# Designing a minibinder against a Halobaculum DUF6176 protein

The target is a DUF6176 family protein from an unclassified Halobaculum, possibly a single domain of it. Its site spans helices, strands and loops, with hydrophobic patches among many acidic side chains.

Target sequence: MADVVSTRERVEPGCEDRLREWMAEVKRRESEAMETLAHEGMVAEAAFLDEQPEATYLMYYMEAEDLDEVYEAFRSSPYEIDREHAAVVDEVLADDQPDEQPELLCHAVNGGAVDERDGGFSPGGVESDGAGSDGVESSGAESRESEDGADDE

Starting 93-residue binder: SLEELLEEIEGFFDEAFDLMRRAFGGNPKNQQIRALFFRQFMRLEFRVEEALENGMSEEELESFIEALERFRQAIMAAMREARREEEEEEEER

The two are predicted to dock like this:
């Protein structure tokens, strides 16, 4: 019975590269980041940069056992990366945000894949091979699927 | 005065959070509202910690107060929504 939510928040104009660089830094500090997720009870988290003609948005997907516990754990986080993250978010997100947020329509979890993820992390903080499988999968497969906008006038 | 404002905001957050937990447990709308408050509350908490540590200019204080008021209004709207849904459920019974 996971809590599943998504957010969509406007990025302050000119801060897009700062945000990209911070997310790249989080990825480089994966071991520390994964410790914070485990401490919070966050099951899965993803961040997207959504560039539109009128503005750029930072979108999050969050899946947690209990978002209330995630909030409490983050408030009292002993991890420096969490405070650094809060500072970056405060810098790069605009102050005025829409009240409306994405609506969850469907959530499906492949139980077999999820169960194996928990066994993959070392509590010792020294990971022997976290990078080996990531470098092969991201060979530029994305396309700017802008067909909806490309057929306009 | 800043400490007094923060204490007031923390009390308001605690009440709103408790209401949402009781009123909306498992409701998809509640999950969206919780996510909104979670993010906004984290930003406000960070700004509070920065202000306590480094002080705040008058311009920063005015901007911060405006953000707190917008967040306060969102919380009150969410609490009003929660009350309406409880009333609708009771009427359907």
């Amino acid at each position: 019975m996971a809590d599943v939510v998504s957010t969509r928040e406007r990025v302050e104009p000119g801060c897009e590269d700062r945000l990209r660089e911070w997310m790249a830094e989080v990825k480089r500090r994966e071991s520390e980041a994964m410790e914070t997720l485990a401490h919070e009870g966050m099951v899965a988290e993803a961040a997207f940069l959504d560039e539109q003609p009128e503005a750029t948005y930072l979108m999050y997907y969050m899946e947690a056992e209990d978002l209330d516990e995630v909030y409490e754990a983050f408030r009292s986080s002993p991890y420096e990366i969490d405070r650094e993250h809060a500072a970056v978010v405060d810098e790069v997100l605009a102050d005025d945000q829409p009240d409306e947020q994405p609506e969850l329509l469907c959530h499906a979890v492949n139980g077999g894949a999820v169960d194996e993820r928990d066994g993959g992390f070392s509590p010792g903080g020294v990971e022997s091979d976290g990078a080996g499988s990531d470098g092969v999968e991201s060979s530029g497969a994305e396309s700017r699927e802008s067909e909806d906008g490309a057929d306009d006038e | 005065s800043l400490e007094e404002l923060l204490e007031e905001i923390e009390g308001f957050f605690d009440e709103a959070f408790d209401l949402m937990r009781r009123a909306f447990g498992g409701n998809p709308k509640n999950q969206q509202i919780r996510a909104l408050f979670f993010r906004q509350f984290m930003r406000l908490e960070f700004r509070v910690e920065e202000a306590l540590e480094n002080g705040m200019s008058e311009e920063e204080l005015e901007s911060f107060i405006e953000a707190l008021e917008r967040f306060r209004q969102a919380i009150m709207a969410a609490m009003r929504e929660a009350r309406r849904e409880e009333e609708e459920e009771e009427e359907e019974r």

The binder engages mainly through its second helix, with help from its first. All structures and binding outcomes here come from computation, not measurement. Each candidate makes swaps in the binder and is compared with the best design so far.

## Candidate 1

Arg21→Met + Gln32→Ala + Glu49→Gln gives much higher predicted affinity and becomes the best design so far. Met21 gives up a salt bridge to target Asp68 but packs against both that residue and Tyr71. Ala32 trades contacts with target Pro102 and Glu103, including a backbone hydrogen bond, for packing on Gln101. Gln49 loses the salt bridge to target Arg83. Closer packing may outweigh the lost polar bonds, though no single swap can be credited.

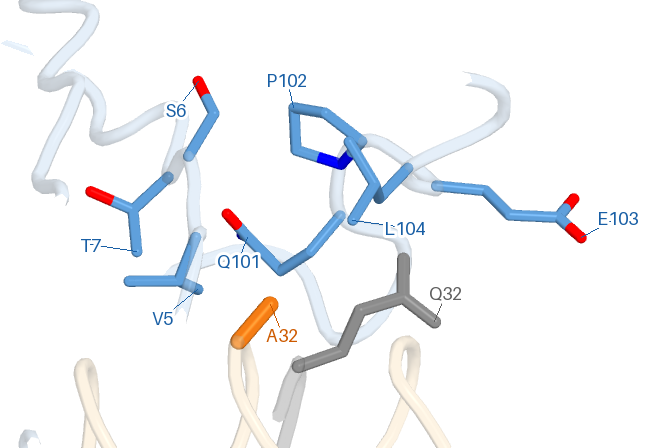
Gln32→Ala near target Gln101, Pro102 and Glu103, with the old side chain gray, the new one orange and target residues blue. Throughout, dashed lines are the polar contacts of just the one model drawn; the description keeps to bonds found in a majority of the models.

## Candidate 2

With Glu45→Arg + Phe46→Tyr + Arg47→Lys, predicted binding is essentially unchanged, and the swaps are not kept. Arg45 replaces a salt bridge to target Arg75 with a hydrogen bond to its backbone. Tyr46 shifts from target Ala87 and Asp90 toward Arg83, while Lys47 pairs with target Asp90 but no longer Asp95. New packing of binder Phe38 and Met42 on target Arg75 may offset the losses.

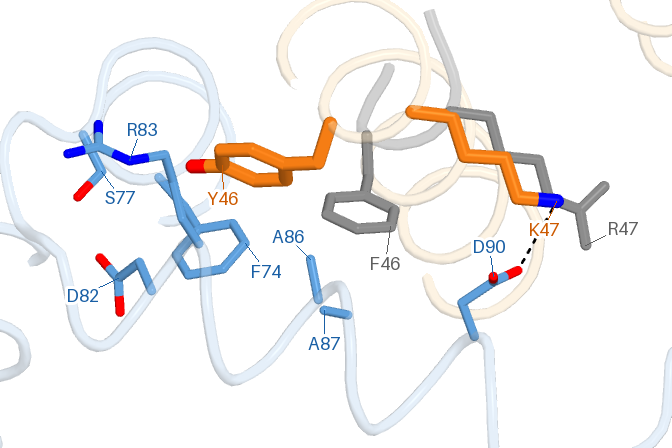
Phe46→Tyr and Arg47→Lys beside target Arg83, Ala86, Ala87 and Asp90.

## Candidate 3

Arg34→Ser + Ala35→Ile + Phe46→Asn underperforms badly in silico and yields no reliable binding mode. Serine is too short and uncharged to reproduce Arg34's salt bridge to target Asp68. Isoleucine adds bulk where Ala35 only grazed the target, and asparagine removes the ring lying over target Ala86, Ala87 and Asp90. Any of these could be responsible.

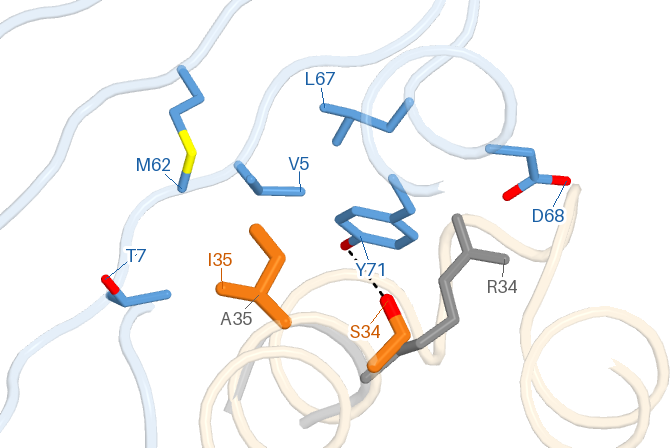
Ala35→Ile and Arg34→Ser near target Thr7, Met62, Asp68 and Tyr71.

## Candidate 4

Phe41→Tyr + Met42→Lys + Glu45→Gln sharply reduces predicted binding, leaving the complex uncertain. Binder Phe41 had packed against target Arg75, and Glu45 had paired with its charge. Met42 had rested on target Phe74 and Ala86, so placing a charged lysine on that hydrophobic patch is a plausible cause.

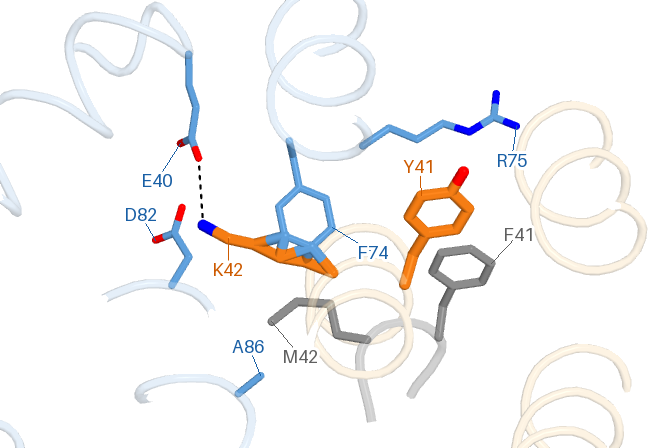
Met42→Lys and Phe41→Tyr near target Phe74, Arg75 and Ala86.

## Candidate 5

Arg39→Gly + Phe46→Tyr leaves predicted affinity about level and is not adopted. Glycine forfeits the hydrogen bond to target Thr7, the salt bridge to Glu9 and packing on Val89. Tyr46 still covers target Ala87 and Asp90. Despite its extensive contacts, binder Arg39 appears dispensable, at least alongside this tyrosine.

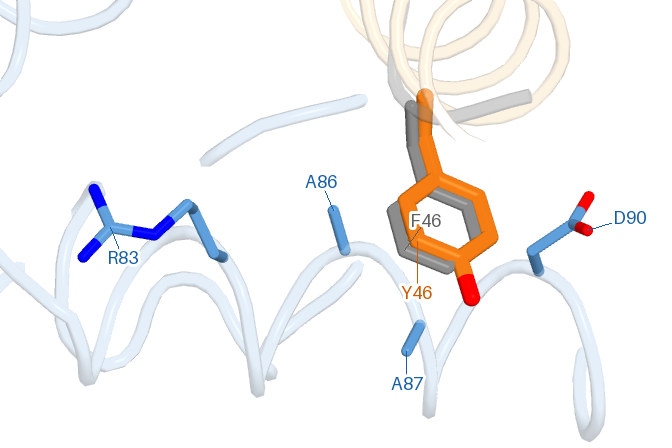
Phe46→Tyr beside target Arg83, Ala86, Ala87 and Asp90.

## Candidate 6

For Gln31→Ile + Phe38→Tyr + Phe46→Glu, predicted affinity is far lower and no dependable pose emerges. Binder Gln31 had touched target Val5. Tyr38 adds a hydroxyl to a ring that sat against target Tyr71 and Phe74, while Glu46 puts a negative charge near target Asp90. An unpaired hydroxyl or charge repulsion could each be costly.

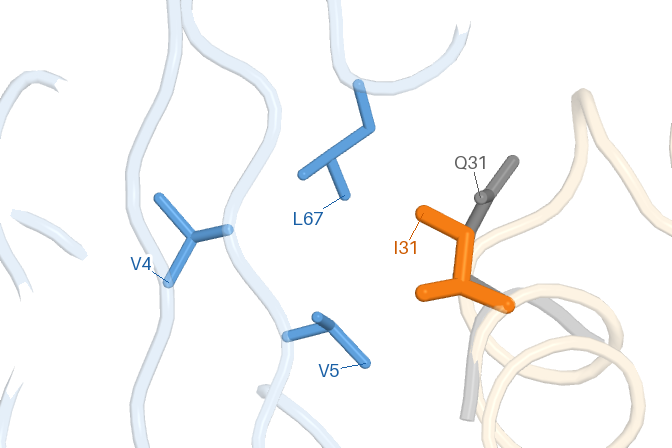
Gln31→Ile near target Val4, Val5 and Leu67, with the variant laid onto the earlier design's pose.

## Candidate 7

Gln31→Met + Ala32→Glu + Phe46→Tyr underperforms in silico. Met31 adds packing on target Asp3, Glu32 moves from target Gln101 to Val5, and Tyr46 retains only target Ala87. Since tyrosine was tolerated earlier, suspicion falls on the other swaps, perhaps the added acid facing an acidic surface.

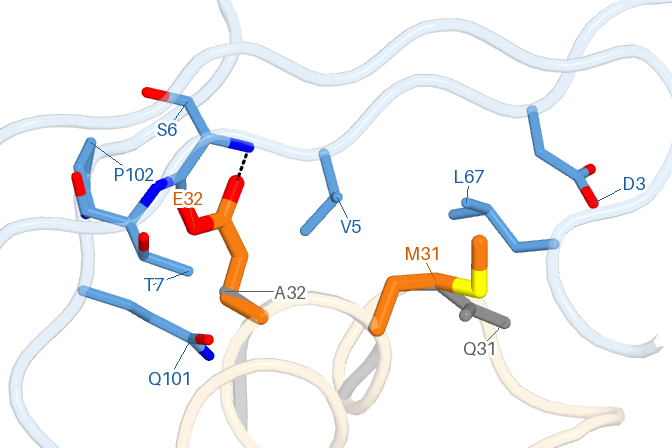
Ala32→Glu and Gln31→Met near target Asp3, Val5 and Gln101.

## Candidate 8

Phe13→Trp + Arg43→Glu causes a steep drop in predicted binding, with no trustworthy pose. Binder Phe13 had only brushed target Arg75. Arg43, however, had formed salt bridges to target Asp90 and Asp95 and hydrogen bonds to the backbone of Asp90, Leu93 and Ala94. Reversing its charge is the likelier problem.

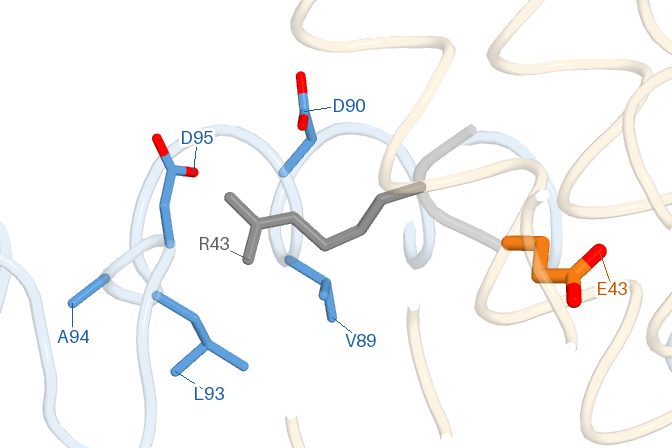
Arg43→Glu near target Asp90, Leu93, Ala94 and Asp95, with the variant laid onto the earlier design's pose.

## Candidate 9

Asp14→Ala + Phe38→His + Arg43→Tyr also falls far behind in silico, and its placement is unresolved. Alanine cannot keep the salt bridge to target Arg75, histidine is a more polar partner for target Tyr71 and Phe74, and tyrosine lacks the charge that suited target Asp90 and Asp95. Their separate costs are unknown.

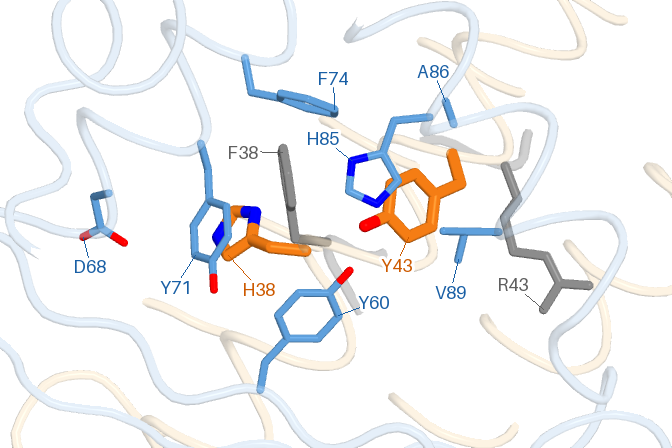
Arg43→Tyr and Phe38→His near target Tyr71, Phe74 and Val89.

## Candidate 10

Leu36→Gly + Glu85→Lys improves predicted binding and becomes the best design so far. Gly36 sheds leucine's packing on target Thr7 and Glu9 and only skims Gln101. Binder Lys85, on the third helix, just reaches target Glu100. Meanwhile, binder Pro28 and Lys29 gain contacts with target Leu104 and Glu103, respectively. Less bulk may let the helix settle against this loop, and the charge reversal may suit the acidic target.

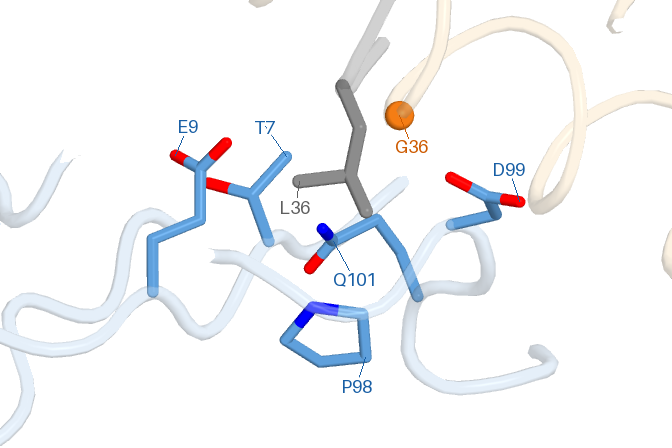
Leu36→Gly near target Thr7, Glu9 and Gln101.

## Candidate 11

Glu7→Ala + Ile33→Asn + Glu45→Gln makes little difference to predicted affinity and is set aside. Binder position 7 stays out of the interface. Asn33 gains packing on target Glu100 and a hydrogen bond to the Gln101 backbone, while Gln45 exchanges its salt bridge to target Arg75 for a backbone hydrogen bond. Gains and losses may cancel.

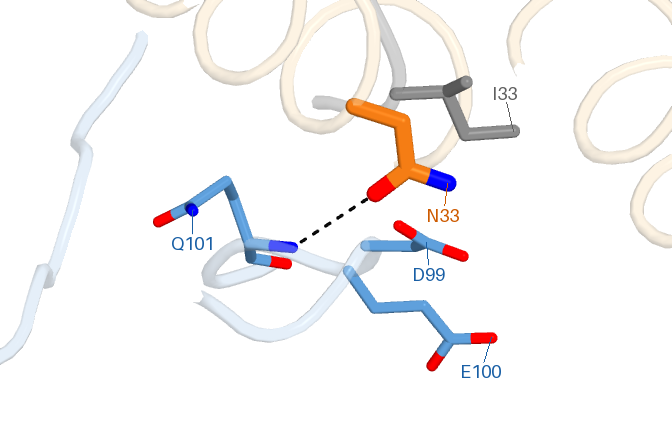
Ile33→Asn beside target Asp99, Glu100 and Gln101.

## Candidate 12

Predicted affinity for Phe17→Val + Phe38→Leu + Glu45→Val is much lower. Val17 loses phenylalanine's packing on target Tyr71, Glu72 and Arg75. Leu38 keeps target Tyr71 but misses Phe74, and Val45 cannot form a salt bridge with target Arg75. Smaller hydrophobic side chains seem unable to cover this helix as the rings did.

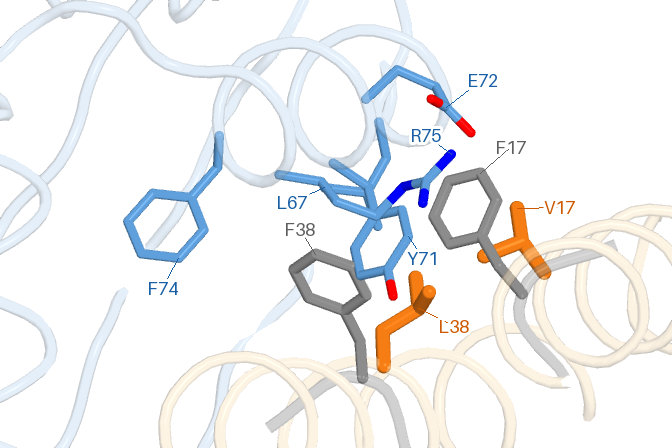
Phe17→Val and Phe38→Leu near target Tyr71, Glu72, Phe74 and Arg75.

## Candidate 13

Lys29→Arg + Arg34→Lys + Phe46→Tyr outperforms in silico and is carried forward. Arg29 turns packing on target Glu103 into a salt bridge. Lys34 preserves the contacts with target Asp68 and Tyr71, and Tyr46 those with target Ala86, Ala87 and Asp90. Binder Met42 gains packing on target Ala86 and Val89, and binder Arg43 regains Val89. The new ion pair and snugger center plausibly both contribute.

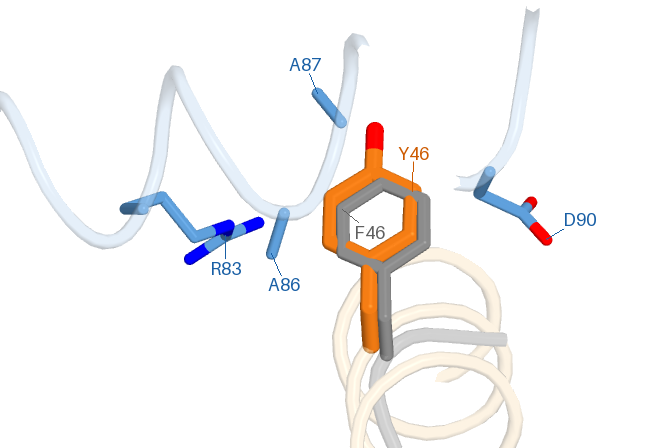
Phe46→Tyr over target Ala86, Ala87 and Asp90, with Arg83 nearby.

## Candidate 14

Ile33→Asn + Glu45→Gln + Glu58→Asp lowers predicted affinity greatly. Asn33 again bonds to the backbone of target Gln101, but Gln45 now scarcely reaches target Arg75, and binder Asp58 has no lasting target contact. Binder Pro28 leaves target Leu104, and binder Met42 slips from target Ala86 and Val89 toward Arg75. The first two swaps were tolerated in candidate 11, so their effect may depend on the surrounding sequence.

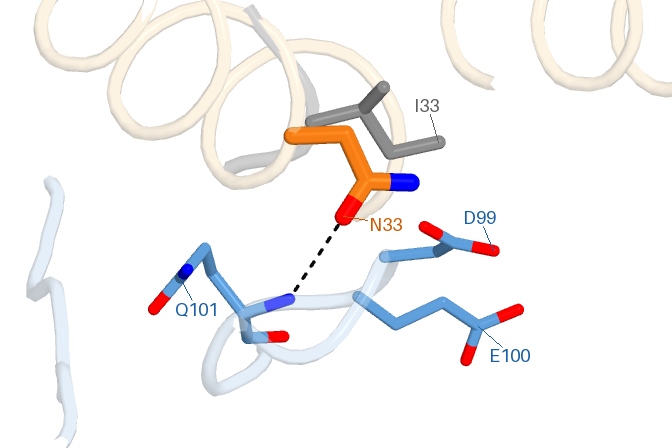
Ile33→Asn next to target Asp99, Glu100 and Gln101.

## Candidate 15

Tyr46→Phe + Gln49→Met reduces predicted binding. Phe46 touches the same target residues as tyrosine, Met49 loses a faint contact with target Arg83, and binder Arg43 comes off target Val89. These small changes do not clearly explain the decline.

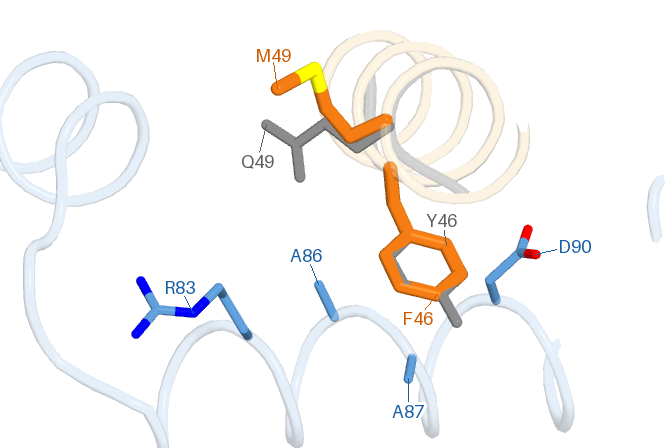
Tyr46→Phe and Gln49→Met near target Arg83, Ala86, Ala87 and Asp90.

## Candidate 16

Ile33→Asn + Phe37→Leu + Glu89→Gln underperforms by a wide margin in silico. Binder positions 37 and 89 make no persistent target contact before or after. Asn33 and binder Arg29 both bond to the backbone of target Gln101, yet binder Met42 again leaves target Ala86 and Val89. As in candidate 14, gripping the loop may pull the helix off its central packing. Losing Phe37 could also disturb the binder's own fold.

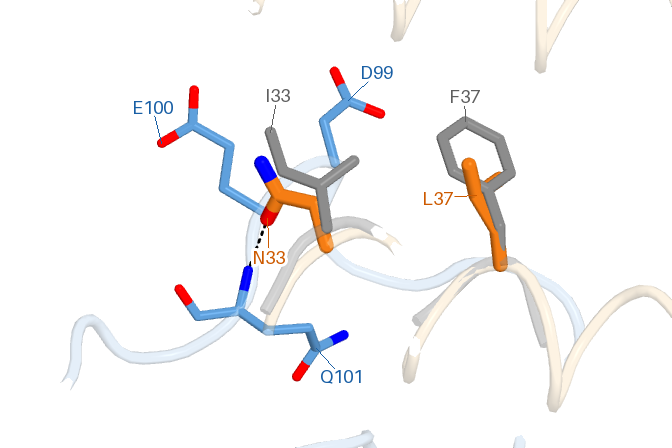
Ile33→Asn alongside target Asp99, Glu100 and Gln101.

## The resulting design

Candidate 13 is the best overall, combining its swaps with those of candidates 1 and 10. Its modelled interface is confident, and its predicted binding is much improved over the start.

Final sequence: SLEELLEEIEGFFDEAFDLMMRAFGGNPRNQAIKAGFFRQFMRLEYRVQEALENGMSEEELESFIEALERFRQAIMAAMREARRKEEEEEEER

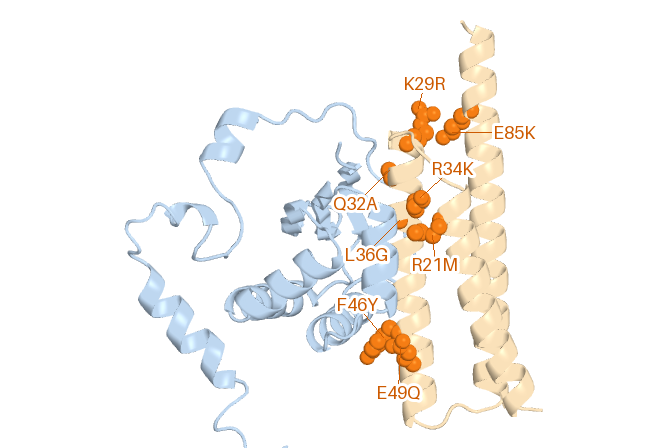
The final complex, with the target pale blue, the binder pale orange and side chains that differ from the start as orange spheres.

## What this target wants

The predictions favor a hydrophobic center: binder Phe17, Met21 and Phe38 around target Tyr71, Met42 on target Phe74, Ala86 and Val89, and an aromatic ring at binder position 46, with tyrosine in the best design.

Around it, they favor complementary charges. Binder Arg43 appears to anchor the interface at target Asp90 and Asp95, supported by binder Arg47. Arginine or lysine at binder position 34 meets target Asp68, and binder Arg29 meets target Glu103. Binder Asp14 and Glu45 pair with target Arg75, though Glu45 is sometimes replaceable. The best design also has small side chains at binder positions 32, 35 and 36.

The predictions argue against replacing binder Phe38 or Arg43, putting a charge at position 42, placing a nonaromatic polar residue at 46, or adding Asn33 to the final sequence. Because the swaps were tested in groups, each of these lessons remains an inference.